# Mutations in a minibinder against PqqD

The target is coenzyme PQQ synthesis protein D (PqqD) from Rhodobacterales.

Target sequence: MDHNTFYKTHPDVVSTQTGDELVLLSFKTDTYYGLNPVGAHMWALLGEGASVETLCATLVAEYSVPEEVLRRDVVAVMTDLDAQSLIVAQEG

Starting binder sequence: NLRPLPSEEVYRNLLEEYLRKRARAEGVSFEDLEKGFIESAAKEFEKALPGIKKEAKSEELLIYLIFRFLRRYLYNNFPKILRRARNQ

Predicted starting complex, target first:
Amino acid sequence: MDHNTFYKTHPDVVSTQTGDELVLLSFKTDTYYGLNPVGAHMWALLGEGASVETLCATLVAEYSVPEEVLRRDVVAVMTDLDAQSLIVAQEG
Amino acid sequence: NLRPLPSEEVYRNLLEEYLRKRARAEGVSFEDLEKGFIESAAKEFEKALPGIKKEAKSEELLIYLIFRFLRRYLYNNFPKILRRARNQ
């Protein structure tokens, strides 16, 4: 995954909070996906458009983890969201 | 591992979130879009309901299948639903 490519949440995906989890549903693929609170924070940022780099920059200020660990986790979540067609790459 | 099915409230909230999102994008009220959806779906839902009831082995599965029908109908028939909403 290119770390500077911007992604945005897919228009056919909606979310709702239940307990500690954000539940995503794609109306296009009819699949559910769950995000923990850090993932939910990423999802909110992706709603406005974000890249791995901008997500890392924002999240490193919020969480007490080494930047390298955070980047790996961000890349993993972004890769999963892309593989599930929950986010869309934006061409500038 | 089997994942538990979401509650009926989760299904309802997600359906409503989709309706609200599409209403904003299309410049129609949520109320008009919801009415158009319900009116458009009514006959097809009545036709599908006996099969859904026959397939459902539990109340939990019944609720899931009903909302799956509604999700798929809304997605697959959105242009028709939107036209109906605009004719309110």

All structures and binding outcomes here are predicted from models of the binder with its target, and none is measured.

## V10I and L15Q

V10I and L15Q, both in helix 1, leave predicted binding about the same. Ile10 keeps valine's contact with target Thr18 but loses Val23, and Gln15 only grazes target Phe27, against which leucine rested. Some loss of nonpolar contact seems tolerable here. The starting sequence remains the working design.

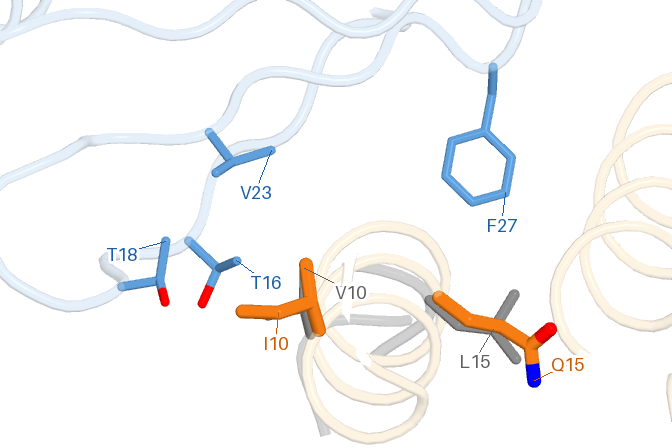
V10I and L15Q, with old side chains in gray, new ones in orange, and target Thr16, Thr18, Val23 and Phe27 in blue. The close-ups each come from a single predicted structure, whose polar contacts are dashed; the text follows the consensus of the predictions, so the two can differ.

## V10Q and K21Q

With V10Q and K21Q, the modelled interface deteriorates sharply. Lys21 in helix 1 hydrogen-bonds to the target backbone at Pro11 and Val13, whereas the shorter, neutral glutamine keeps only the Pro11 bond. Gln10 gains a hydrogen bond to target Thr18 but leaves Val23, and other binder residues lose contacts with target Thr16 and Tyr32. Either mutation could be responsible, and neither is kept.

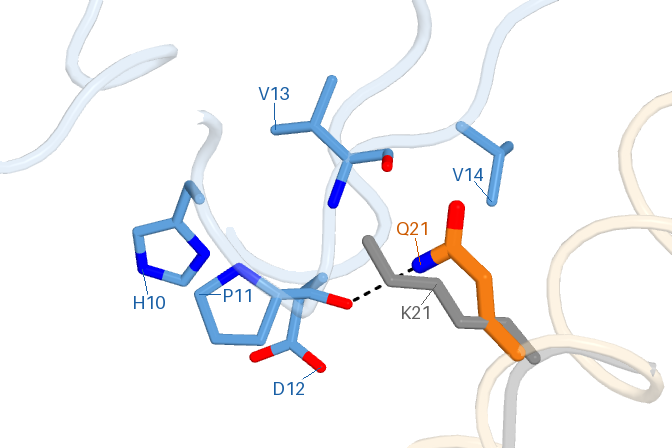
K21Q beside the target segment from His10 to Val14.

## Y75W

Y75W, in helix 3, makes little predicted difference and is not adopted. Tryptophan lies against target Asp12, Phe27 and Lys28 as tyrosine does, but lacks the hydrogen bond to Asp12. This suggests that a broad aromatic surface can serve without the hydroxyl.

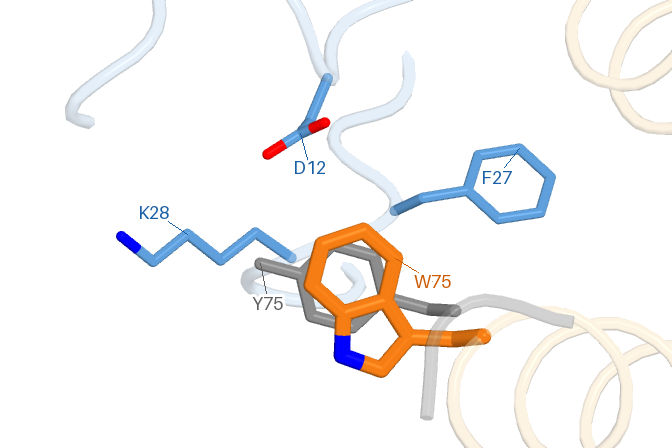
Y75W with target Asp12, Phe27 and Lys28.

## K21V and Y75H

Combining K21V with Y75H is expected to hurt greatly. The valine side chain cannot donate lysine's hydrogen bonds and makes no lasting target contact. His75, smaller than tyrosine, retains target Phe27 but loses Asp12 and Lys28. Both losses plausibly contribute, and the variant is set aside.

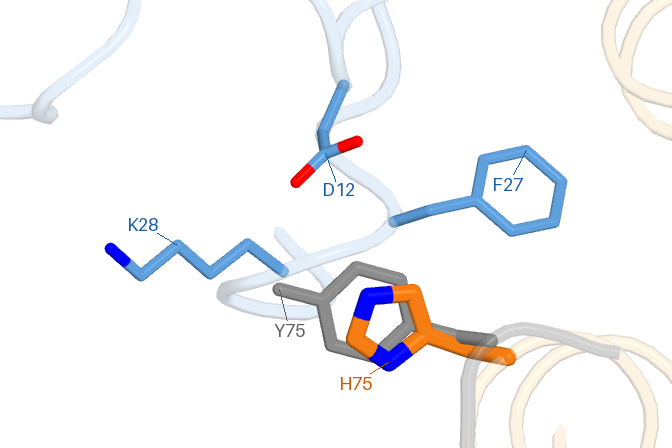
Y75H with target Asp12, Phe27 and Lys28.

## Y11V and N13T

The helix 1 mutations Y11V and N13T improve the modelled interface. Binder Tyr11 rested against target Tyr32, and binder Asn13 against target Thr16, but their replacements hardly reach these partners. Binder Arg71 also loses contact with target Leu25. These reduced contacts do not explain the gain. Both mutations enter the working design.

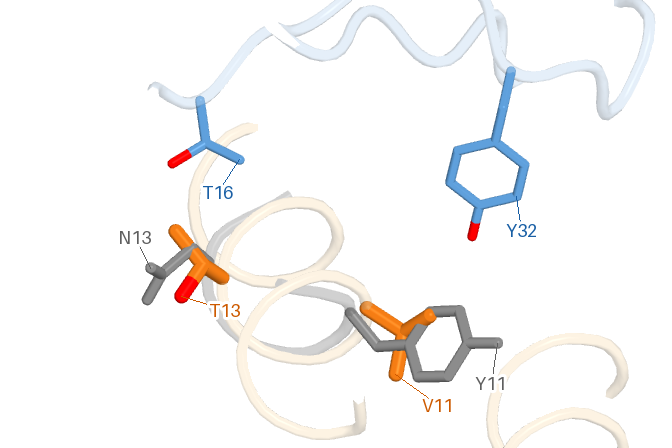
Y11V and N13T near target Tyr32 and Thr16.

## R3P and T13N

R3P, together with the reversion T13N, is expected to help, and both are carried forward. In the binder's N-terminal loop, Pro3 gives up arginine's salt bridge to target Glu21 and has no stable partner. Asn13 again settles against target Thr16, while binder Val10 gains contact with target Val23. Proline may stiffen the loop, or the restored helix packing may be what matters; this variant cannot separate the two.

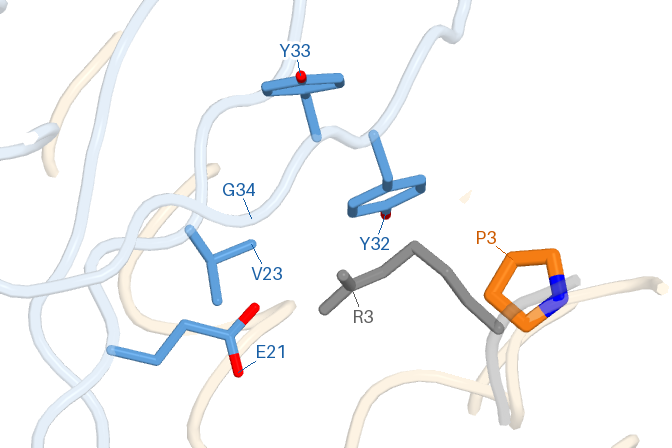
R3P with target Glu21, Val23, Tyr32, Tyr33 and Gly34.

## Y18L and R71N

Y18L and R71N cause a large deterioration in the modelled interface. In the working design, Tyr18 of helix 1 covers target Val14 and Phe27, while Arg71 of helix 3 contacts target Phe27, hydrogen-bonds to Tyr32 and forms a salt bridge with Asp30. The variant cannot be placed reliably on the target, so its contacts are unknown. Shortening two side chains around target Phe27 may remove too much support, and both mutations are dropped.

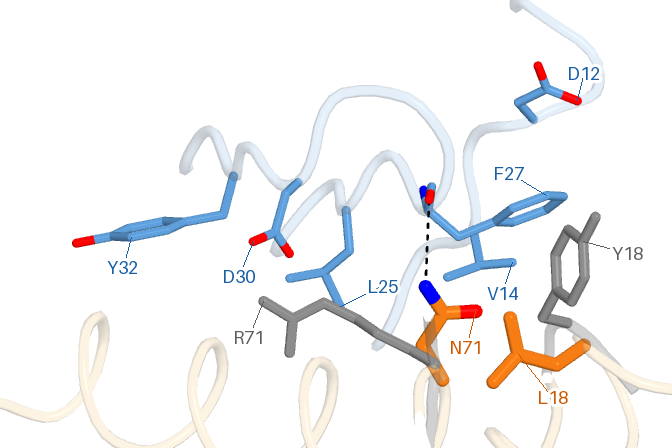
Y18L and R71N with target Asp12, Val14, Leu25, Phe27, Asp30 and Tyr32.

## V10A and Y64F

The pair V10A and Y64F is expected to hurt and is not retained. Valine's packing against target Thr18 and Val23 gives way to alanine's faint contact with Thr16 and Thr18. In helix 3, Phe64 meets target Tyr32 more fully than tyrosine did, and Arg71 regains target Leu25. Lost bulk at binder position 10 is a plausible cause, although it is not isolated.

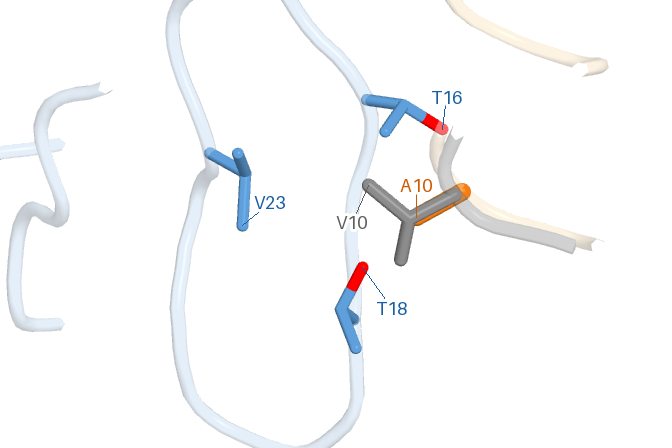
V10A with target Thr16, Thr18 and Val23.

## V11Q

With V11Q alone, the modelled interface improves, and Gln11 joins the working design. Like valine, glutamine only brushes target Tyr32, but binder Arg71 recovers its packing against target Leu25. The benefit may be indirect: glutamine generally suits a helix better than β-branched valine does.

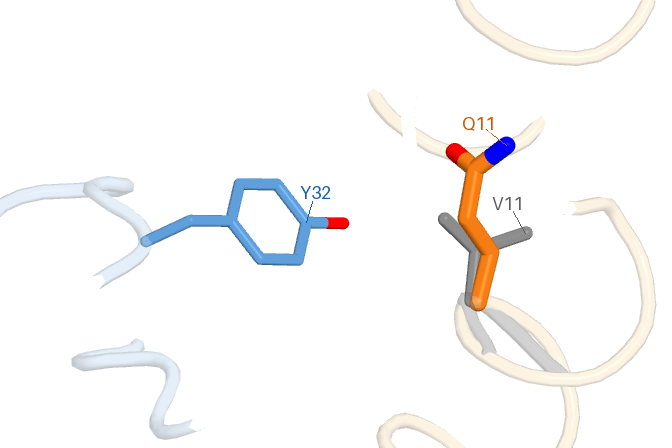
V11Q beside target Tyr32.

## L15V and E17D

L15V and E17D are expected to hurt severely, so the working design stands. Both shorten helix 1 side chains. Val15 largely loses leucine's contact with target Phe27, while Asp17 keeps glutamate's contact with target Val14 and adds a hydrogen bond to the Ser15 backbone. The contacts alone hardly account for so large an effect. Both new residues are poorer helix formers, which may unsettle this segment.

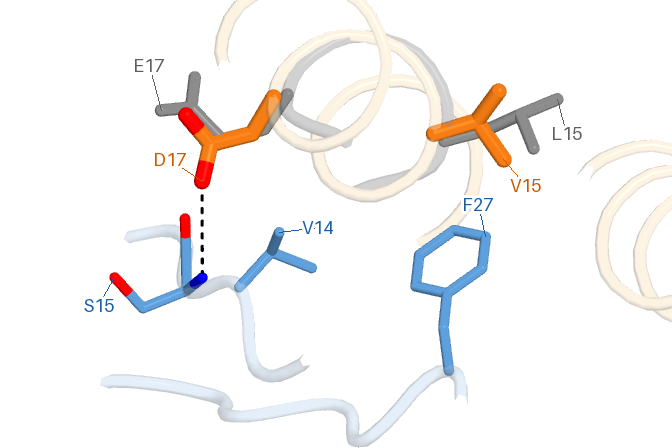
L15V and E17D with target Val14, Ser15 and Phe27.

## R71M

Under R71M the modelled interface deteriorates, and arginine stays. Methionine still lies against target Leu25 and Phe27 and touches Asp30, but the salt bridge to Asp30 and hydrogen bond to Tyr32 are gone. Binder Tyr64, Phe67 and Arg68 pick up target Tyr32, Leu25 and Asp30, respectively, without making up the difference. A long nonpolar side chain may be a poor neighbour for the target's carboxylate.

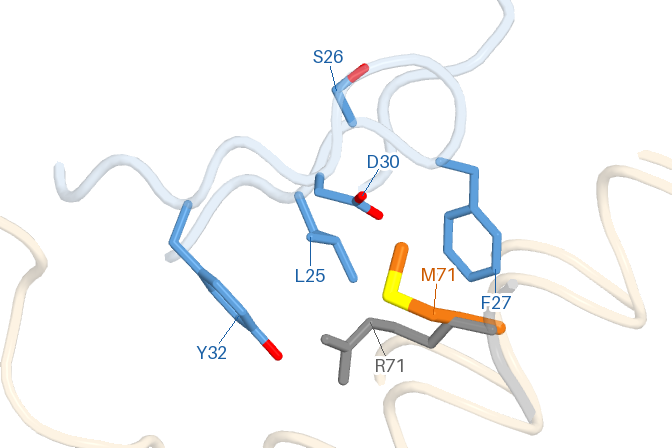
R71M with target Leu25, Ser26, Phe27, Asp30 and Tyr32.

## L14A

L14A is expected to hurt and is discarded. From helix 1, Leu14 reaches across the target's strands to Val14, Ser15, Thr16, Leu25 and Tyr32. Alanine reaches only Leu25, probably leaving this central patch underfilled. Target Asp12 also changes hydrogen-bond partner, from binder Tyr75 to binder Tyr18.

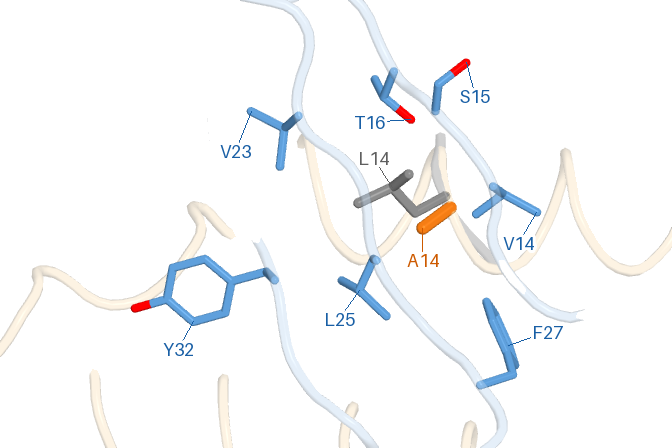
L14A among target Val14, Ser15, Thr16, Val23, Leu25, Phe27 and Tyr32.

## Q11L and R68K

After Q11L and R68K, predicted binding is essentially unchanged. Leu11 skims target Tyr32, as glutamine does. In helix 3, Lys68 forms a salt bridge with target Asp30, which Arg68 scarcely reached. Binder Arg72 adds a hydrogen bond to the backbone of target Phe27, while binder Arg71 loses target Leu25. The extra polar contacts bring no net gain, and neither mutation is kept.

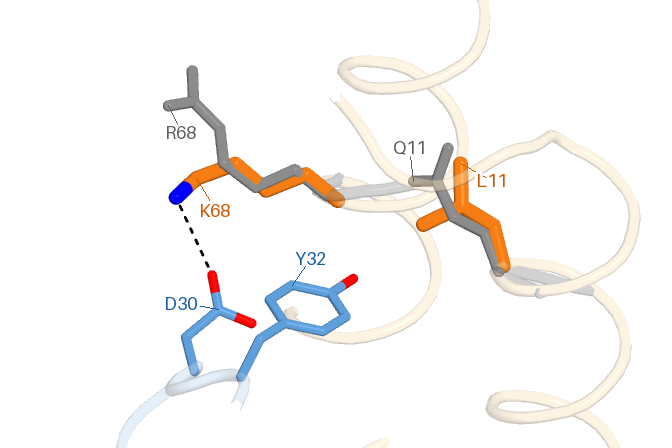
Q11L and R68K near target Tyr32 and Asp30.

## V10A and L14F

When V10A is paired with L14F, the modelled interface deteriorates. Ala10 again gives up close packing with target Thr18 and Val23. Phe14 keeps leucine's partners and extends to target Val23 and Leu24, and binder Asn13 gains a hydrogen bond to target Thr16. Both variants containing Ala10 fare worse, which points toward that mutation, though phenylalanine may also fit poorly. The pair is set aside.

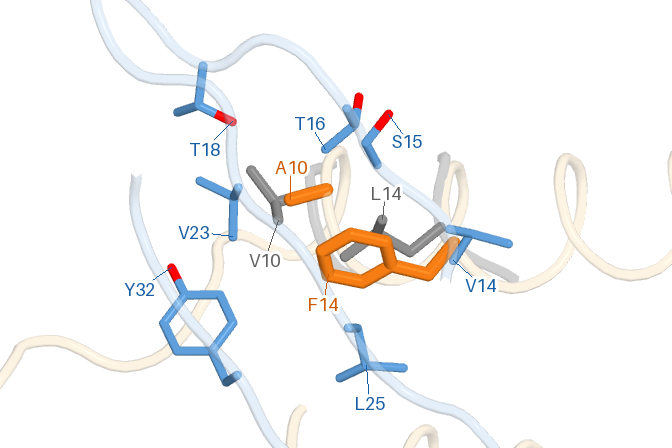
V10A and L14F with target Val14, Ser15, Thr16, Thr18, Val23, Leu25 and Tyr32.

## R71D

The charge reversal R71D is expected to hurt greatly and is rejected. Aspartate holds none of arginine's contacts with target Leu25, Phe27, Asp30 or Tyr32, and binder Tyr75 loses its hydrogen bond to target Asp12. Repulsion between the new carboxylate and target Asp30 is a likely reason.

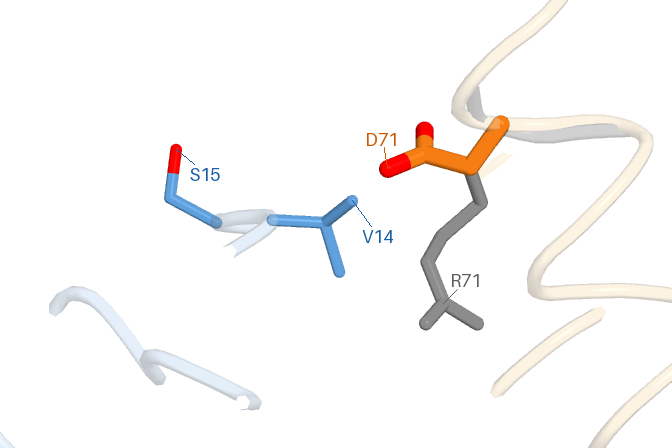
R71D with target Val14 and Ser15, the old binder superimposed on the new pose.

## R72A

R72A has no appreciable effect on predicted binding and is not carried forward. Arg72 in helix 3 forms a salt bridge with target Asp30, whereas alanine has no persistent target contact. This bridge appears dispensable, perhaps because binder Arg71 already pairs with the same carboxylate.

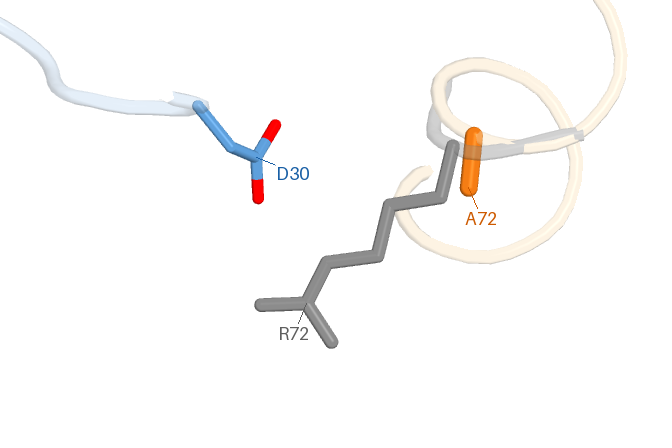
R72A beside target Asp30.

## N13H and R68V

N13H with R68V makes the modelled interface deteriorate, and both are dropped. His13 has only a glancing contact with target Thr16, where asparagine fitted closely, and binder Val10 loses target Val23. Val68, like arginine, hardly meets target Asp30, while binder Tyr18 gains a hydrogen bond to target Asp12. Looser packing along helix 1 or a β-branched residue in helix 3 could be responsible.

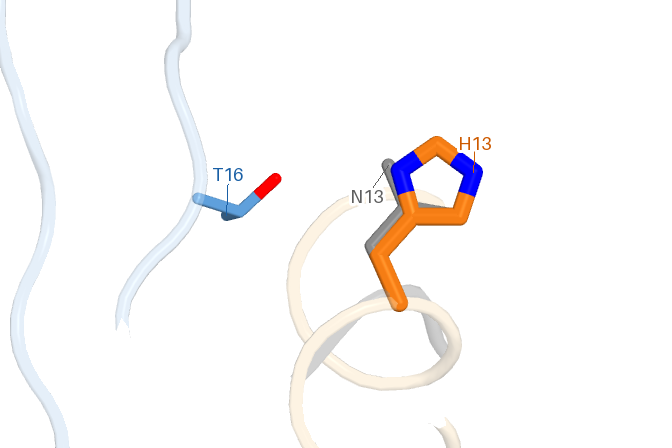
N13H beside target Thr16.

## V10I and R71A

Together, V10I and R71A leave predicted binding about level, and the working design is unchanged. Ile10 retains target Thr18 and Val23. Ala71 keeps only target Phe27, losing Leu25, Asp30 and Tyr32. Binder Gln11 now hydrogen-bonds to target Tyr32, and binder Tyr18 takes over from Tyr75 in bonding to target Asp12. These adjustments or the larger isoleucine may compensate, but in this setting the Arg71 salt bridge appears not to be essential.

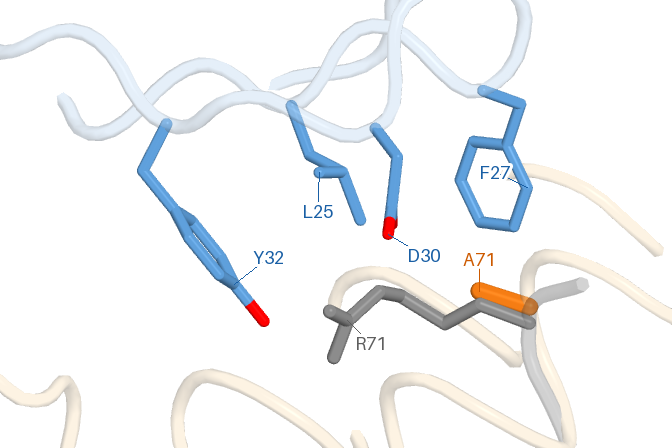
R71A with target Leu25, Phe27, Asp30 and Tyr32.

## The final design: R3P and Y11Q

The best design overall is the one obtained with V11Q. It differs from the start by R3P and Y11Q, since position 13 returns to asparagine. Its interface is modelled with confidence, and its predicted binding is far better than that of the start, although neither new side chain makes substantial target contact.

Final binder sequence: NLPPLPSEEVQRNLLEEYLRKRARAEGVSFEDLEKGFIESAAKEFEKALPGIKKEAKSEELLIYLIFRFLRRYLYNNFPKILRRARNQ

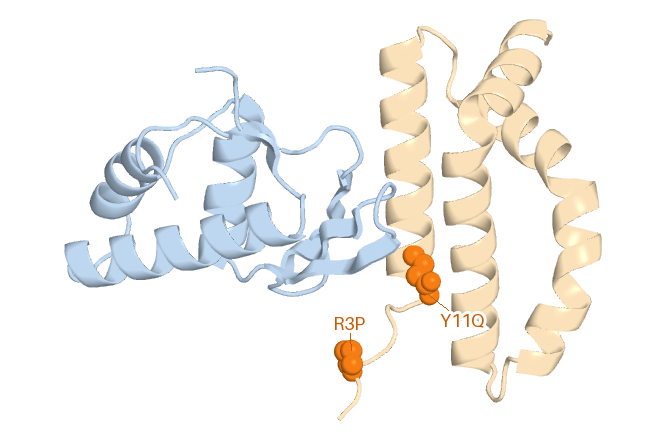
The final complex, with the target in pale blue, the binder in pale orange, and the R3P and Y11Q side chains as orange spheres.

On binder helix 1, the predictions favor medium-sized aliphatic side chains facing the target's strands: leucine at position 14, and valine or isoleucine at position 10. They also support keeping Asn13 against target Thr16, Leu15 and aromatic Tyr18 against target Phe27, Glu17 beside target Val14, and Lys21 as a long hydrogen-bond donor to the target backbone. Except for Leu14, these preferences rest on paired mutations. At the binder's margin, glutamine is favored over valine at position 11, and proline is accommodated at position 3.

On helix 3, the predictions favor a large aromatic residue at position 75, over target Asp12, Phe27 and Lys28, and arginine at position 71, near target Asp30 and Tyr32, although alanine is tolerated there alongside Ile10. Further salt bridges from binder positions 68 and 72 show no clear benefit. The models argue against methionine and especially aspartate at position 71, against alanine at positions 10 and 14, and against shortening both members of the binder pairs 15 and 17, 18 and 71, or 21 and 75.